# Mutating a minibinder against an MPN domain-containing protein

The target was a eukaryotic MPN domain-containing protein.

Target sequence: MDVVKAAQLSGRTLEKVVVHPLVLLSIVDHYNRVARDTRKRVVGVLLGTSSRGVVDVTNSYAVPFEEDDKDPRIWFLDHNYHESMFSMFKRINAKEHVVGWYSTGPKLKENDLDVHALFTNYVPNPVLVIIDVQPKELGIPTKAYYAVEEVKEVGVWSKMLEI

Starting binder sequence: SEDSPRYQAALRRIERIIRDFARERGFKERAINRMVNNVKVEVRKKRATAEEVEALAAKLQRRAAEGTLFKLFFNPFQ

Modelled complex:
Amino acid sequence: MDVVKAAQLSGRTLEKVVVHPLVLLSIVDHYNRVARDTRKRVVGVLLGTSSRGVVDVTNSYAVPFEEDDKDPRIWFLDHNYHESMFSMFKRINAKEHVVGWYSTGPKLKENDLDVHALFTNYVPNPVLVIIDVQPKELGIPTKAYYAVEEVKEVGVWSKMLEI
Amino acid sequence: SEDSPRYQAALRRIERIIRDFARERGFKERAINRMVNNVKVEVRKKRATAEEVEALAAKLQRRAAEGTLFKLFFNPFQ
């Protein structure tokens, strides 16, 4: 990659996402408190820093989220709660920024692109971290995604890519 | 003003539209209360006039009929 591409990518392209273990534990705890024994997922905000294409996820907080089981276009994320929590966390640690959001999926959903677009108000290229909190295997399977625009003959399209 | 009967009637209409939309789709009352509160907060942030709140009610009614109400919960005036 030449110098010009590397400079632009360091500002806009994600190469690596590091999720601190405490963040993973907090997300699992969130799921177990509000969604255990349900088919519902939980959603929240990821805080951290980014540099040179590496996103370092150091904190998180849950956000109330609802979605219609039948129509994935119908969802609600409590924006007022998110803003209140961000304001509090910023006072505690001014170095942390919104870097993206998380979902306990366990898989990427079609409506996630629409939800993801909300976070571009806070960071140019937010990350989505999907965490499987009910795996059959040991560990906590984790995948990270970002949105790209693809130019096609009929226009520009957005999709989520795995990092 | 927020004290005017016109303004308050428009807010009650907005609340009814949101609650009917969400209940029809099986959302729980706690979630519906959050949806209503989010819109009310945005109305206050904008310092909307009674006329603007009425226009929002009409907009929300159209969006509910189209099944596209969900995006308005973030910024109902966009």

Every structure and outcome here was computed, with a prediction rather than an assay deciding each verdict.

## 1. Binder p.Asn38Ser

The p.Asn38Ser mutant outperformed the starting design in silico. In the binder's second helix, Asn38 had touched target Phe76 and Asn80 and hydrogen-bonded to Asp78 and the backbone of His79 and Asn80. Serine kept only the Phe76 contact.

However, binder Glu42 now formed a hydrogen bond with target His79, and binder Met35 reached target Glu66. The smaller side chain may have let the helix settle more favorably, so its neighbors repaid the lost bonds. This mutant became the reference, the design on which further mutations were made.

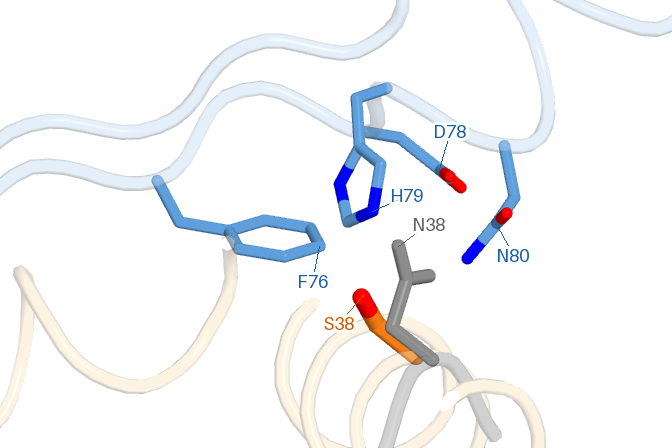
Binder p.Asn38Ser is shown with the old side chain in gray, the new one in orange, and target Phe76, Asp78, His79 and Asn80 in blue. The close-ups each come from a single predicted structure, whose polar contacts are dashed; the text counts only contacts that most of the models share.

## 2. Binder p.Arg34Gln

With p.Arg34Gln, predicted affinity fell sharply below that of the reference. Arg34, also in the second helix, had rested against target Pro64 and Phe76 and formed a salt bridge with Asp78. Glutamine is shorter and uncharged, so it cannot replace that bridge. The mutant could not be placed reliably on the target, leaving its new contacts unknown.

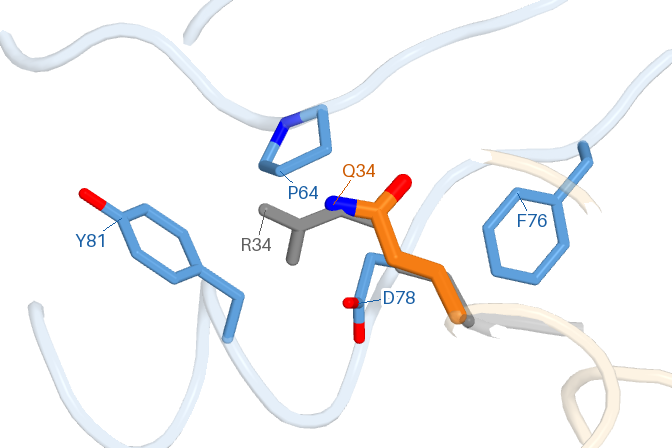
Binder p.Arg34Gln is shown with target Pro64, Phe76, Asp78 and Tyr81.

## 3. Binder p.Glu66Leu

The p.Glu66Leu mutation brought a predicted loss. Binder Glu66, in the third helix, had only grazed target Arg73, and leucine made no consistent contact. Elsewhere, binder Phe74 gained contact with target Leu77, while binder Phe21 lost target Ile74 and binder Met35 lost the target's own Glu66. The effect may have been indirect, since the local contacts explained little.

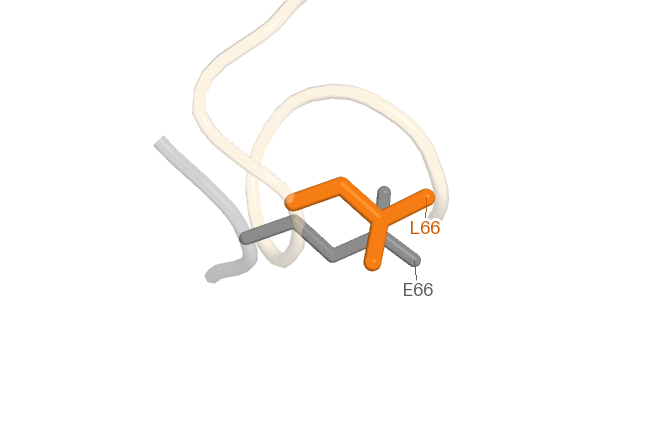
Binder p.Glu66Leu is shown, with no target residue near enough to draw.

## 4. Binder p.Phe73Tyr

By the score, p.Phe73Tyr was inferior to the reference. Both rings lay against target Phe76 from the binder's fourth helix. Binder Ser38 gained a hydrogen bond to target Asn80, but binder Arg34 lost its contact with Phe76. Tyrosine's added hydroxyl found no bonding partner on the target and may have disturbed the fit around that aromatic ring.

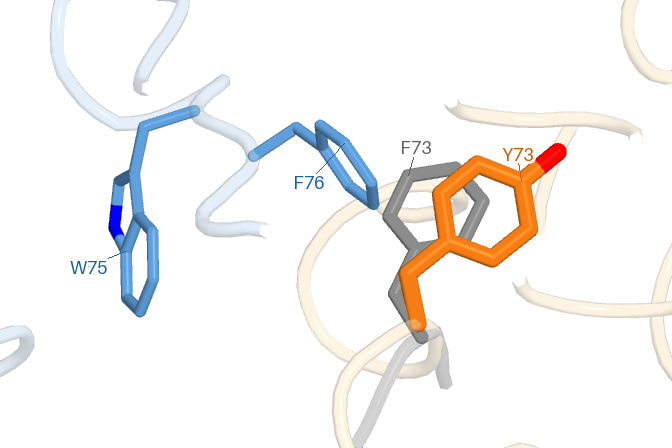
Binder p.Phe73Tyr appears beside target Trp75 and Phe76.

## 5. Binder p.Arg34Ala

The p.Arg34Ala mutant underperformed in silico. Alanine still touched target Phe76 but gave up Pro64 and the Asp78 salt bridge. Binder Lys28 gained contact with target Glu66, including a backbone hydrogen bond, yet binder Phe27, Met35 and Glu42 each lost an interaction. Arginine's reach and charge probably helped position the wider interface, although the contacts did not explain why alanine cost less than glutamine.

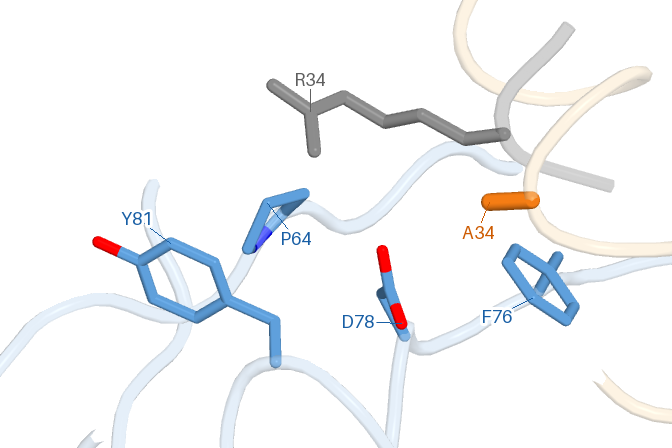
Binder p.Arg34Ala is drawn with target Pro64, Phe76, Asp78 and Tyr81.

## 6. Binder p.Arg25Glu

A large predicted loss followed p.Arg25Glu. Arg25, in the first helix, had leaned on target Ile74. Glutamate instead put a negative charge near target Asp68, while binder Phe21 lost contact with Ile74 and binder Phe27 with Asp68. Repulsion between the two acidic groups plausibly loosened this edge of the interface.

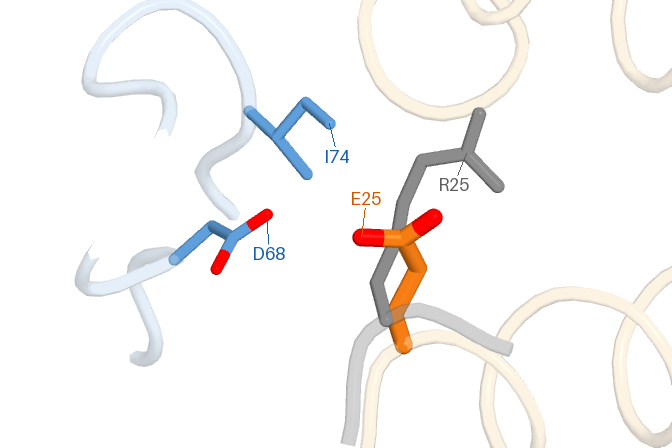
Binder p.Arg25Glu is shown near target Asp68 and Ile74.

## 7. Binder p.Glu42Met

Predicted affinity dropped steeply with p.Glu42Met. From the second helix, Glu42 had lain against target His79 and hydrogen-bonded to both His79 and Asn80. Methionine, which has no comparable hydrogen-bond acceptor, merely brushed Asn80.

Binder Ser38 gained hydrogen bonds to Asn80, but binder Lys45 lost its own, and binder Arg34 lost contact with target Phe76. This polar patch appeared to need the carboxylate.

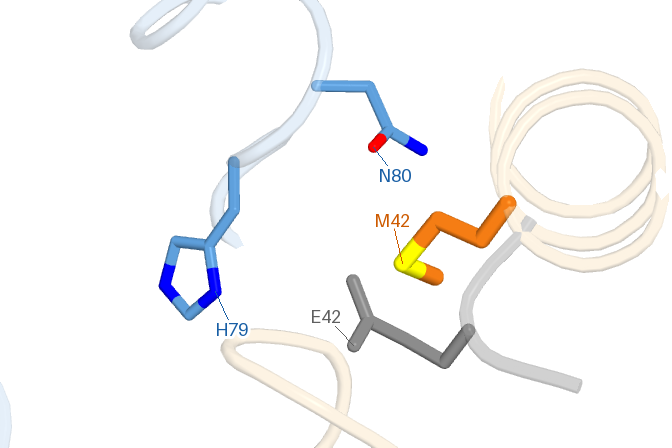
Binder p.Glu42Met is drawn beside target His79 and Asn80.

## 8. Binder p.Lys45Tyr

The p.Lys45Tyr mutant was far inferior by the score. Lys45, further along the second helix, had supplied a hydrogen bond to target Asn80 and a salt bridge to Glu83. With tyrosine, no dependable arrangement of the complex emerged. A bulky neutral ring was probably a poor substitute for a flexible, positively charged side chain that served both partners.

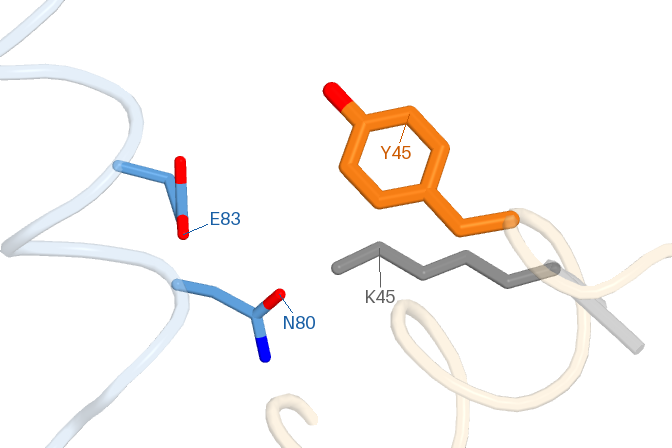
Binder p.Lys45Tyr appears with target Asn80 and Glu83.

## 9. Binder p.Ser38Thr

Predicted affinity was essentially unchanged by p.Ser38Thr. Threonine touched target Phe76 just as serine had, suggesting that the site had room for an extra methyl group but gained nothing from it. The reference kept Ser38.

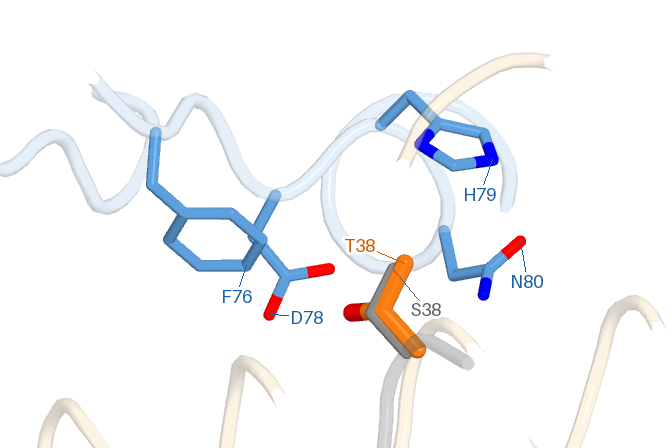
Binder p.Ser38Thr is shown with target Phe76, Asp78, His79 and Asn80.

## 10. Binder p.Met35Arg

In silico, p.Met35Arg underperformed by a wide margin. Met35 had extended from the second helix to touch target Glu66 and Phe76. Arginine might seem a natural partner for that glutamate, but the mutant's position on the target became uncertain. Putting a large charged group where a nonpolar chain had covered Phe76 may have cost more than any attraction could return.

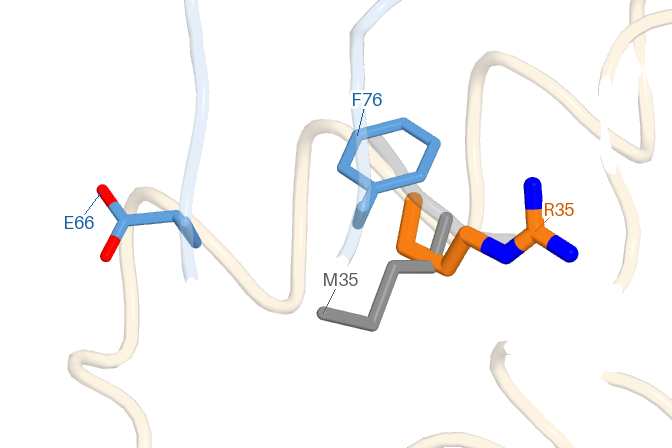
Binder p.Met35Arg is drawn with target Glu66 and Phe76.

## 11. Binder p.Glu42His

The p.Glu42His mutation produced a large predicted loss. Histidine only skimmed target His79 and Asn80, losing glutamate's hydrogen bonds to both. As with methionine, binder Ser38 gained bonds to Asn80 while binder Lys45 lost one. Polarity alone seemed insufficient, perhaps because the ring offered neither the charge nor the geometry of a carboxylate.

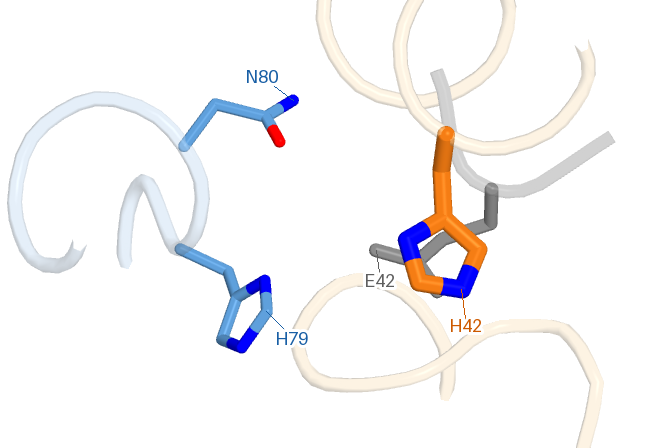
Binder p.Glu42His is shown beside target His79 and Asn80.

## 12. Binder p.Arg34Lys

With p.Arg34Lys, predicted affinity fell heavily. Although lysine preserved the positive charge, the complex could not be modelled with confidence. Together with the glutamine and alanine mutants, this suggested a need for arginine itself, whose long chain and flat guanidinium group could lie along target Pro64 and Phe76 while pairing with Asp78.

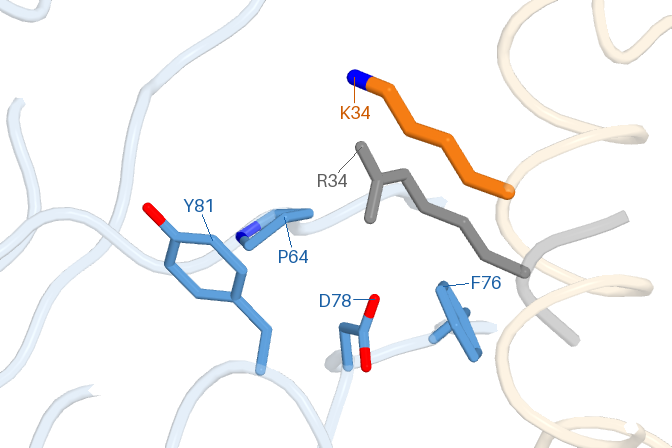
Binder p.Arg34Lys appears with target Pro64, Phe76, Asp78 and Tyr81.

## 13. Binder p.Glu42Asp

The p.Glu42Asp mutant was superior to the reference by the score. Aspartate gave up the broader contact with target His79 but kept the hydrogen bonds to His79 and Asn80, and binder Ser38 gained a backbone hydrogen bond to Asn80.

Unlike methionine and histidine, aspartate preserved the carboxylate. Its shorter, less flexible chain may have held that group in place at a lower cost. The new reference carried Ser38 and Asp42.

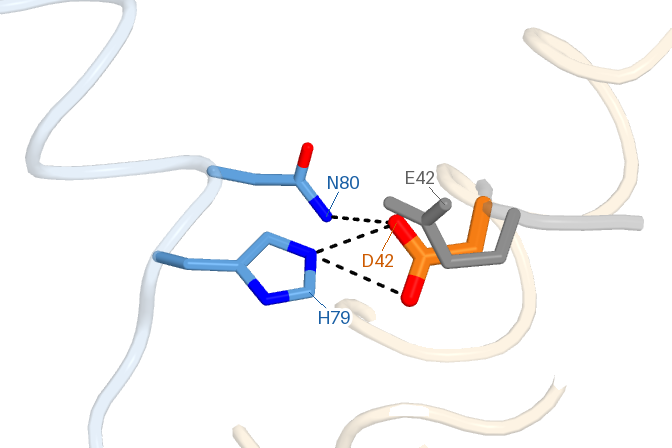
Binder p.Glu42Asp is drawn with target His79 and Asn80.

## 14. Binder p.Phe74Gln

A predicted gain came from p.Phe74Gln. In the reference, binder Phe74 in the fourth helix had touched only target Trp75. Glutamine kept that contact, reached Leu118, and hydrogen-bonded to His79 and the backbone of Leu77.

The site looked hydrophobic, but it also offered polar partners that a phenyl ring could not satisfy, which probably favored the amide. Gln74 joined Ser38 and Asp42 in the reference.

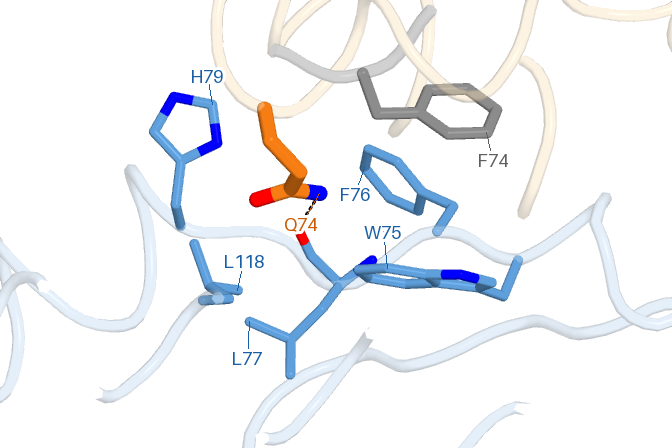
Binder p.Phe74Gln is shown among target Trp75, Phe76, Leu77, His79 and Leu118.

## 15. Binder p.Ala65Pro

The p.Ala65Pro mutant underperformed the reference in silico. Neither residue at this third-helix position made lasting contact with the target, and binder Glu66 even gained a backbone hydrogen bond to target Arg73. The contacts therefore did not explain the loss. Proline lacks a backbone amide hydrogen and may have strained the helix.

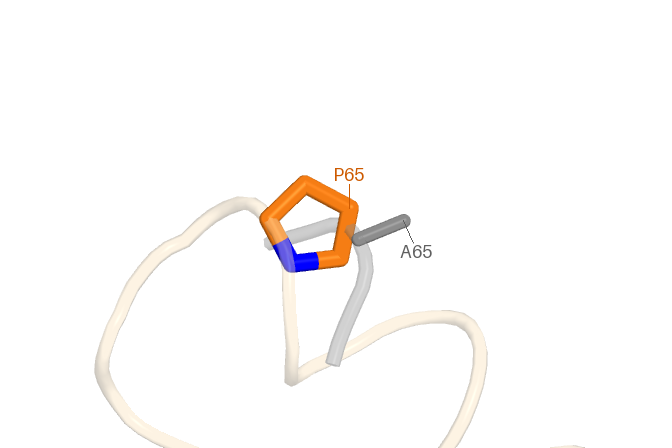
Binder p.Ala65Pro is shown, with no target residue within drawing range.

## 16. Binder p.Gln74Glu

Predicted affinity fell markedly with p.Gln74Glu. Glutamate still touched target Trp75 and Leu118, but the bond to the Leu77 backbone vanished, and the link to His79 became a backbone hydrogen bond. Binder Ser38 gained a bond to target Asn80.

Glutamine can donate a hydrogen bond to a backbone carbonyl, whereas charged glutamate cannot. Losing that ability while placing a charge among nonpolar side chains likely accounted for the drop.

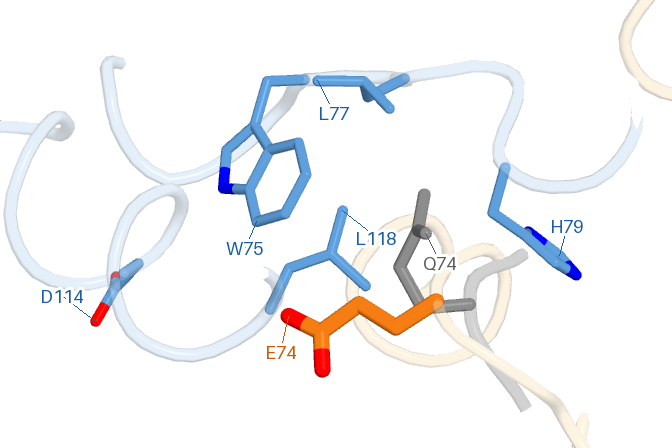
Binder p.Gln74Glu appears with target Trp75, Leu77, His79, Asp114 and Leu118.

## 17. Binder p.Phe70Ile

By the score, p.Phe70Ile was much inferior. From the fourth helix, isoleucine touched the same target residues as phenylalanine had, Ile74, Trp75 and Phe76, and binder Ser38 gained a hydrogen bond to target Asn80. These contacts did not account for the loss. A broad, flat ring may simply have covered this stretch of strand better than a smaller, branched chain.

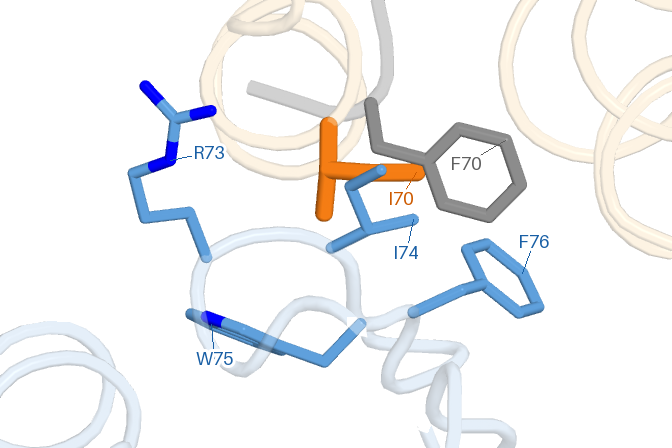
Binder p.Phe70Ile is drawn with target Arg73, Ile74, Trp75 and Phe76.

## 18. Binder p.Glu66Tyr

The p.Glu66Tyr mutant performed about as well as the reference in silico and was not carried forward. Like glutamate, tyrosine made only glancing contact with target Arg73. This peripheral binder position apparently did not require a negative charge, so losing the charge was unlikely to be the whole reason for leucine's earlier result.

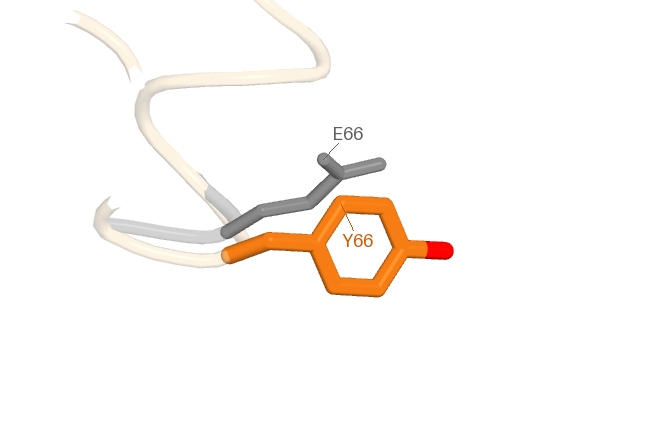
Binder p.Glu66Tyr is shown, with no target residue close enough to include.

## What the predictions favored

The best design combined p.Asn38Ser, p.Glu42Asp and p.Phe74Gln. It far outperformed the starting design in silico, and its interface was predicted with confidence.

Final binder sequence: SEDSPRYQAALRRIERIIRDFARERGFKERAINRMVNSVKVDVRKKRATAEEVEALAAKLQRRAAEGTLFKLFQNPFQ

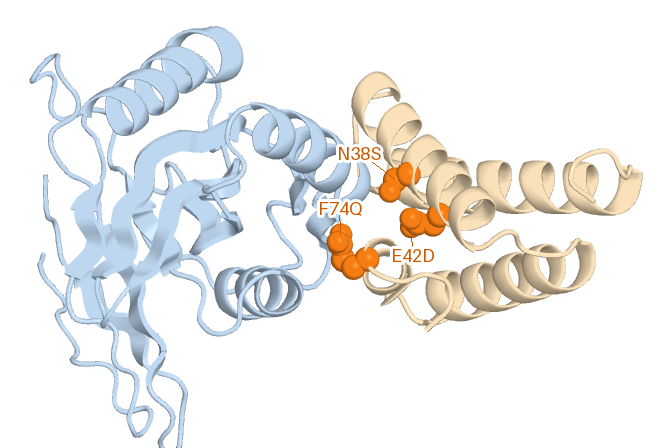
The whole final complex is shown with the target in pale blue, the binder in pale orange, and the side chains that differ from the start as orange spheres.

Over the target's Ile74, Trp75 and Phe76, the predictions favored nonpolar cover: phenylalanine at binder positions 70 and 73 and methionine at 35. Binder Phe21 and Phe27 also lay against target Ile74, though neither was mutated. At binder position 74, a neutral amide did best, fitting against target Trp75 and Leu118 while bonding to His79 and the Leu77 backbone.

Along the binder's second helix, they favored arginine at 34 for target Asp78, a small serine or threonine at 38 beside Phe76, a carboxylate at 42 (preferably aspartate) for His79 and Asn80, and lysine at 45 for Asn80 and Glu83.

They disfavored negative charge at binder positions 25 and 74, arginine at 35, tyrosine at 45, and loss of the carboxylate at 42. Away from the main contacts, proline at 65 and leucine at 66 were also unfavorable. Even seemingly conservative swaps, such as lysine for Arg34, isoleucine for Phe70 or tyrosine for Phe73, lowered predicted affinity, suggesting that this surface selected for side-chain shape as well as chemical class.